Interviewer: The target is the DBB domain of mouse B-cell scaffold protein with ankyrin repeats.

Target sequence: VLPGEIPCEKPGEIFILLKDELIGEILEVEFISTNKRLRARPARWNKSVWHMKAADFPAGSVTVNIHCDGIIKATTEIKYCSAAKATESPFRVSDPGKSLCQKSIEELDNVLASIFKREIPYYEFKHL

Starting binder: SVARMARVQRTIVELLRTVEELIRAVKRGGAAGRRRMMRLYREARRFSHWLVRNMSERDQEALIELVKLVVENN

Co-folded model of the target and the binder:
């Protein structure tokens, strides 16, 4: 699930990634906290990606069970953060960890650049 | 902060939409769309760089996988 931390007051879109291509079946997700559980059906973004608006939950960790045709395919966790707590939690990553972001930036740049190498039609070379 | 987390969620959607537009523009091809393709590429890079700087290592790894899946499935 992306992102792994979201605001509990105004949660936005979350993305659910499955490496296996699920063939045409209904995906259901179950959100479980200490005192609340909720089931929802995310919308399909593409073959391997689903998305939905995250449900409201109190601050804390929420277990997310991903079901396909009644069978649990994956279990993960999402952290709901309150305004009072969230102010500092993502925090210290901006310190010494920023240099580690360079590898991720380079990886994403490579993925974006690959669009041109794989998708450029042959006639574009003729028009140069 | 809560505002930053909300912006992260919105920016992921913006990045994916921009990547999909870029793929469509490249697939249509043609010199007519070259300037649009470069603009979309720069915007996608800008979104991805900001996201990486504002998310955890776990989320960075997931973002890379998400973008790969969008590119591969289009």
């Amino acid at each position: 699930v992306l992102p792994g931390e979201i605001p509990c007051e105004k949660p936005g879109e979350i993305f659910i990634l499955l490496k296996d291509e699920l063939i045409g079946e209904i995906l259901e997700v179950e959100f479980i906290s200490t005192n609340k559980r909720l089931r929802a059906r995310p919308a399909r973004w593409n073959k391997s990606v689903w998305h939905m608006k995250a449900a409201d939950f109190p601050a804390g960790s929420v277990t997310v069970n991903i079901h396909c045709d009644g069978i649990i395919k994956a279990t993960t966790e999402i952290k709901y953060c309150s305004a009072a707590k969230a102010t500092e939690s993502p925090f210290r990553v901006s310190d010494p960890g920023k240099s580690l972001c360079q590898k991720s930036i380079e990886e994403l740049d490579n993925v974006l650049a690959s669009i041109f190498k794989r998708e450029i039609p042959y006639y574009e070379f003729k028009h140069l | 902060s809560v505002a930053r987390m909300a912006r992260v969620q919105r920016t992921i959607v913006e990045l994916l939409r921009t990547v999909e537009e870029l793929i469509r523009a490249v697939k249509r091809g043609g010199a007519a769309g070259r300037r649009r393709m470069m603009r979309l590429y720069r915007e996608a890079r800008r979104f991805s760089h900001w996201l990486v700087r504002n998310m955890s290592e776990r989320d960075q790894e997931a973002l890379i996988e998400l973008v790969k899946l969008v590119v591969e499935n289009n």

Every structure and effect on binding discussed here comes from computation rather than experiment.

What does A6R/Y41F/Q60R do to the binder?

Designer: It is expected to make little difference, so the start remains the reference. R6 adds a hydrogen bond to the target's E9 backbone, while R60 gives up one to target S104. F41 rests against target L112 and F116 as tyrosine does, suggesting the hydroxyl is dispensable.

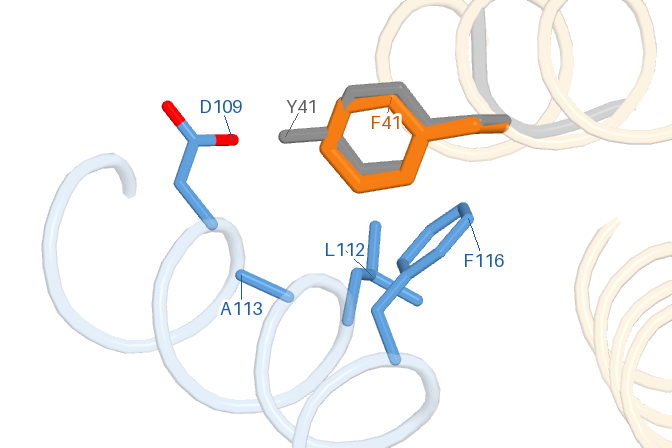
Y41F, old side chain in gray and new in orange, beside target L112 and F116 in blue. Here and below, any dashes link polar atoms that lie close in one sampled model; a bond that most other predictions lack is treated as absent in the text.

Interviewer: And V13I/F47L/R53L?

Designer: That is computed to be slightly favorable and becomes the reference. I13 keeps valine's contacts with target E13 and F15, and position 47 stays off the interface. L53 settles against target C101, which arginine only grazes, perhaps explaining the gain.

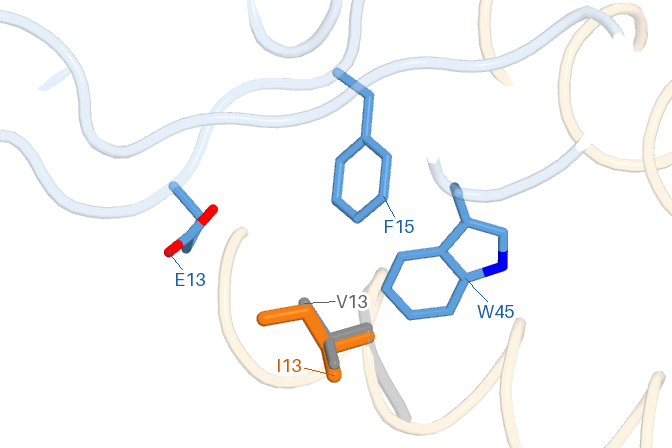
V13I beside target E13, F15 and W45.

Interviewer: What about V2S/I13A/E72Q?

Designer: The computed effect is neutral, and the reference stands. S2 loses target P7 but keeps A83, while A13 loses target E13 but keeps F15. Position 72 hardly participates either way.

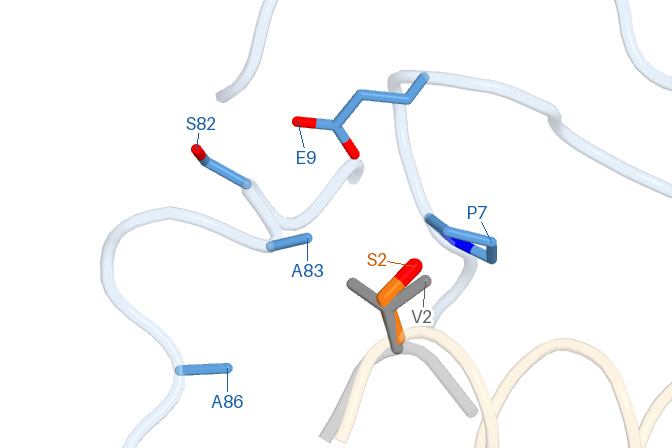
V2S near target P7 and A83.

Interviewer: How does L66A/V67F/K68V fare?

Designer: It is expected to hurt badly. A66 no longer reaches target F15 and V49, and V68 forfeits the salt bridge to target E107. The larger F67 adds target V111 and L112, apparently without compensating.

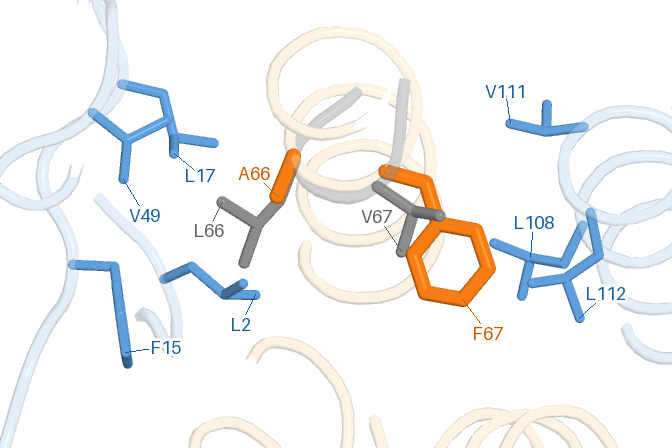
V67F and L66A among target F15, L17, V49, L108, V111 and L112.

Interviewer: And Q9M/L16I/A44W?

Designer: This trial is computed to be strongly unfavorable. Methionine cannot reproduce glutamine's hydrogen bonds to the target backbone at P11 and E13, and I16 largely withdraws from target F15 and W45. Those losses may outweigh W44's new contacts with target L108 and D109.

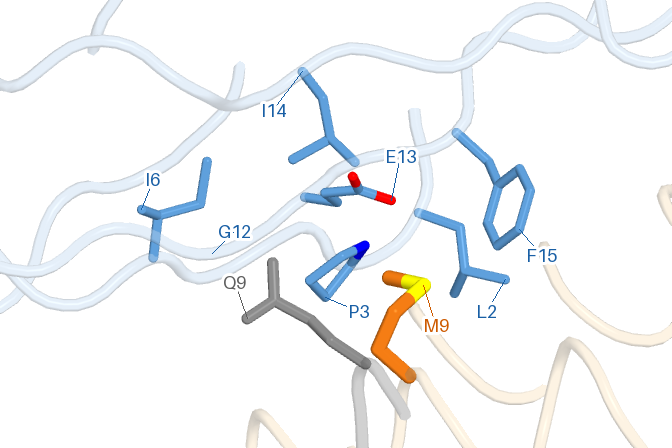
Q9M near target G12, E13 and F15.

Interviewer: What happens with M5V/V26R/K68M?

Designer: Those mutations are expected to hurt. The shorter V5 loses target P7 and C81. R26 bonds to the target's I115 backbone but leaves its hydrophobic F116 and I120, and uncharged M68 drops the salt bridge to target E107. Any of these could contribute.

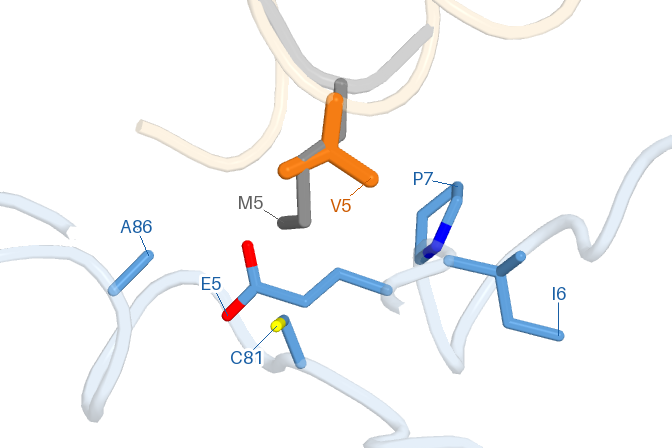
M5V beside target I6, P7 and C81.

Interviewer: What about I12Y/Q60N/L69K?

Designer: It is computed to be very unfavorable, although Y12 adds hydrogen bonds to the target backbone at L2 and E13, and K69 adds one at target L18. The shorter N60 loses its bond to target S104, but the contacts do not clearly explain so large a penalty.

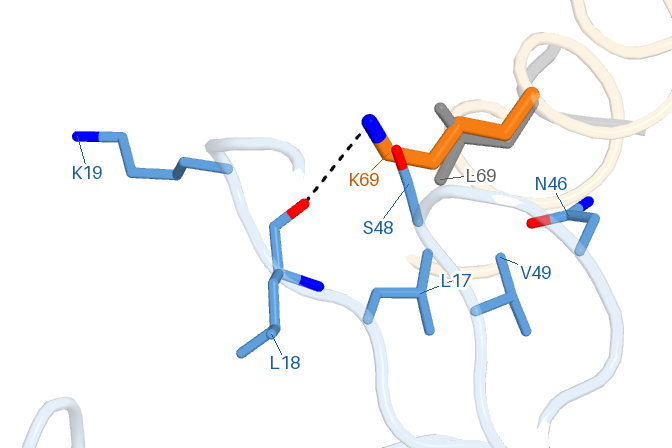
L69K near target L17, L18, S48 and V49.

Interviewer: And I13R/I23T/N73D?

Designer: This is expected to help slightly, and it becomes the reference. R13 forms a salt bridge with target E13 and extends to W45 while retaining F15, so a long, positive side chain plausibly suits this acidic and aromatic patch. D73 adds a bond to the target's S48 backbone, whereas T23 mostly lets go of target I115.

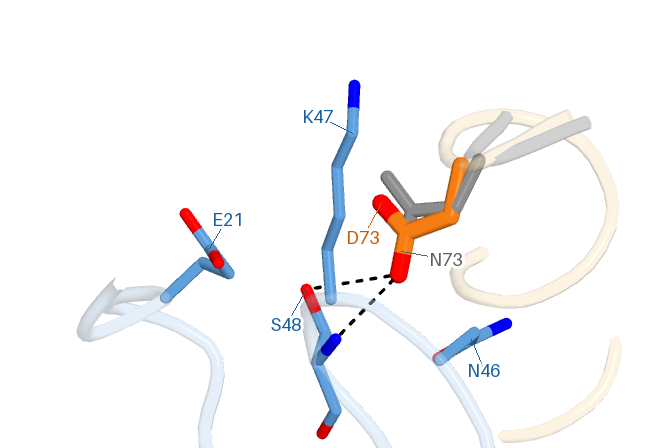
N73D beside target N46, K47 and S48.

Interviewer: How does L16F/E20Q/D59K compare?

Designer: It is expected to hurt considerably. Reversing the charge at 59 removes packing against target L2 and P3 and a bond to its G4 backbone. Q20 also loses the hydrogen bond to target W45. F16 reaches target V49, but its own effect cannot be separated.

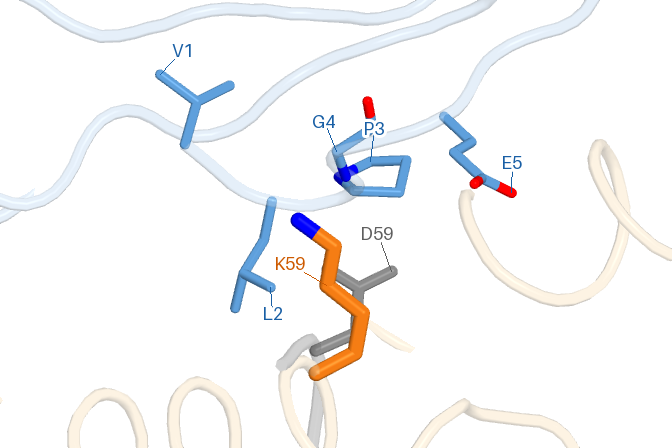
D59K near target L2, P3 and G4.

Interviewer: What does R13I/V26Y/Q60R do?

Designer: The combination is computed to be unfavorable. I13 surrenders the target's E13 salt bridge and W45 contact, and R60 loses the bond to target S104. Y26 gains a bond to the target's F116 backbone, seemingly too little in return.

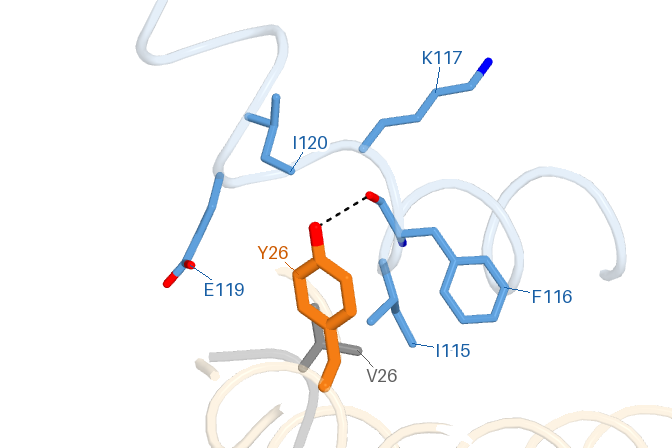
V26Y beside target I115, F116 and E119.

Interviewer: And Y41F/V71I/D73N?

Designer: These are expected to help, and all carry into the new reference. I71's extra carbon lets it touch target V111 as well as I115. That fuller hydrophobic packing is the likeliest reason, since F41 keeps the same partners and N73 gives up a bond to the target's S48 backbone.

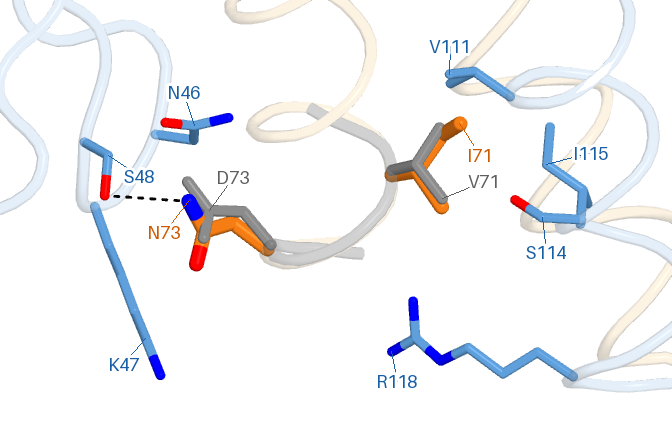
D73N and V71I with target N46, S48, V111 and I115.

Interviewer: What about K27R/F41Y/Q60H?

Designer: No real change is expected, so the reference stays. R27 gains a salt bridge to target E119 but approaches the target's positive R118, which may cancel the benefit. H60 preserves the bond to target S104, and either ring at 41 meets target L112 and F116.

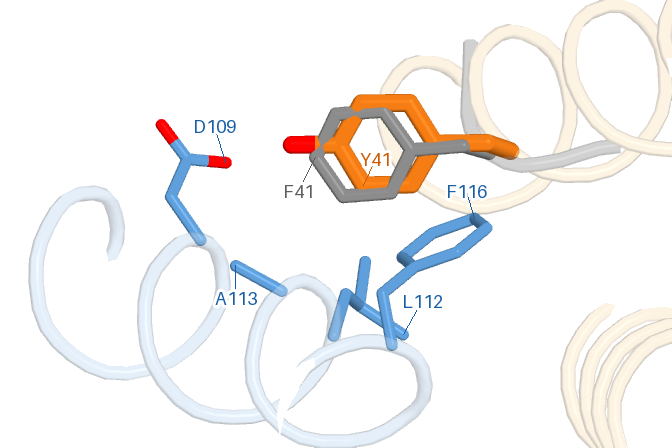
F41Y beside target L112 and F116.

Interviewer: How does Q9H/V52Y/L53V fare?

Designer: It is computed to be highly unfavorable. H9 trades a backbone bond at target P11 for one at E5, V53 loses target C101, and Y52 adds a bond to target S104. Contacts remain plentiful, leaving the size of the drop unexplained.

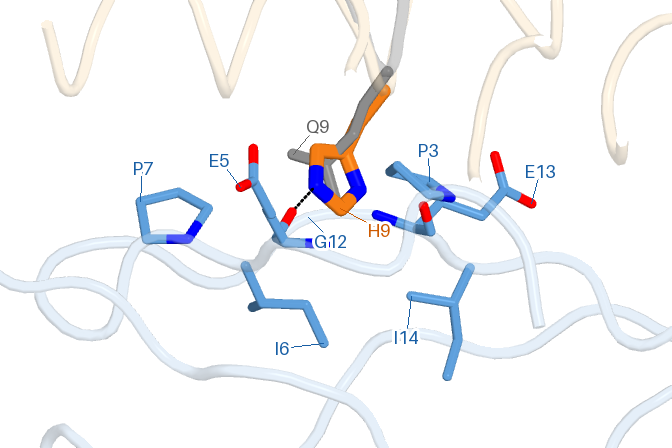
Q9H among target P3, E5, G12 and E13.

Interviewer: And M5A/T23I/A31K?

Designer: That is expected to hurt. Alanine gives up methionine's packing against target I6, P7 and C81. I23 regains target I115 and position 31 has no lasting contact, so shortening M5 is the likely cause, consistent with the M5V trial.

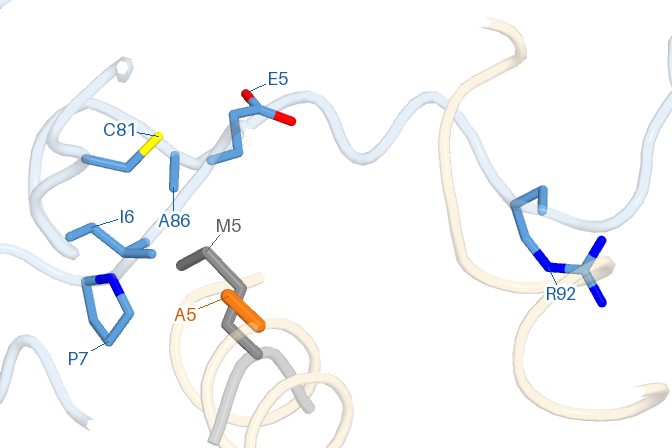
M5A near target I6, P7 and C81.

Interviewer: What happens with R13V/Q60N/I71V?

Designer: The result is computed to be unfavorable. Each side chain shrinks and loses something: V13 the target's E13 salt bridge and W45 contact, N60 the bond to target S104, and V71 the packing against target V111. Reach seems to matter, though the shares are unclear.

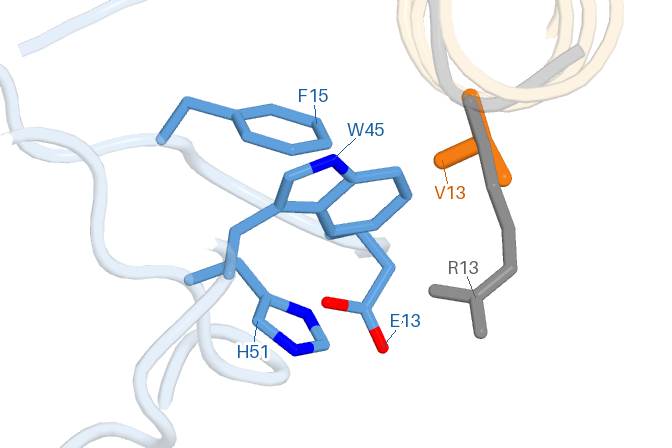
R13V beside target E13, F15 and W45.

Interviewer: And S1L/Q9H/V26L?

Designer: It is expected to hurt greatly. H9 engages target E13 but loses P3, G12 and the P11 backbone bond. L26 slips off target F116, while position 1 remains peripheral. Every trial replacing Q9 fares much worse, hinting that its flexible amide fits this site particularly well.

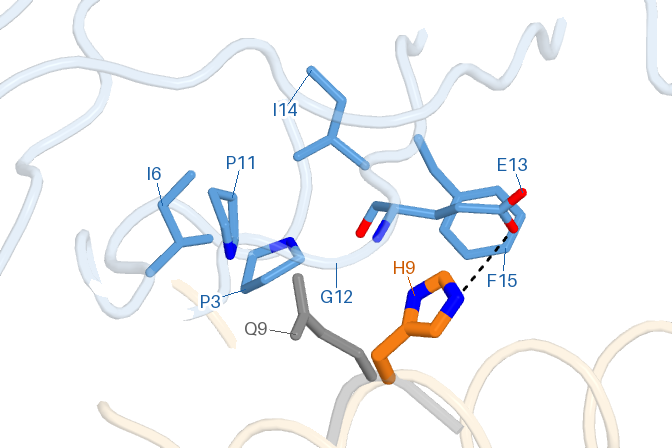
Q9H near target P3, P11, G12 and E13.

Interviewer: Which design comes out best?

Designer: The one carrying V13R/I23T/Y41F/F47L/R53L/V71I, computed to be far more favorable than the start, with a confidently predicted interface.

Final binder: SVARMARVQRTIRELLRTVEELTRAVKRGGAAGRRRMMRLFREARRLSHWLVLNMSERDQEALIELVKLVIENN

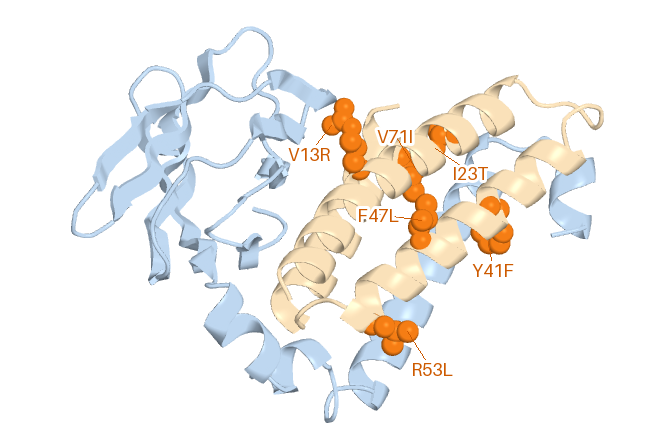
The final complex, with the target pale blue, the binder pale orange and side chains that differ from the start as orange spheres.

Interviewer: What does this target want from a binder?

Designer: The mutations come in groups, so individual preferences are inferences. On the binder's first helix, the predictions favor a long hydrophobic M5 against target I6, P7 and C81, Q9 bonding to the target backbone, and positive R13 paired with target E13. Binder L16 and E20 meet target W45, and compact V26 sits against target I115 and F116.

On the second helix, they accept phenylalanine or tyrosine at 41 and lean toward leucine at 53, beside target C101. On the third, they favor polar D59 bonding to target G4, a side chain at 60 that reaches target S104, and positive K68 opposite target E107. Hydrophobic L66 covers target F15, L17 and V49, and I71 spans target V111 and I115.

The predictions argue against shortening binder M5 or L66, replacing Q9 or L16, enlarging V26, reversing D59's charge or neutralizing K68, even when new contacts appear elsewhere.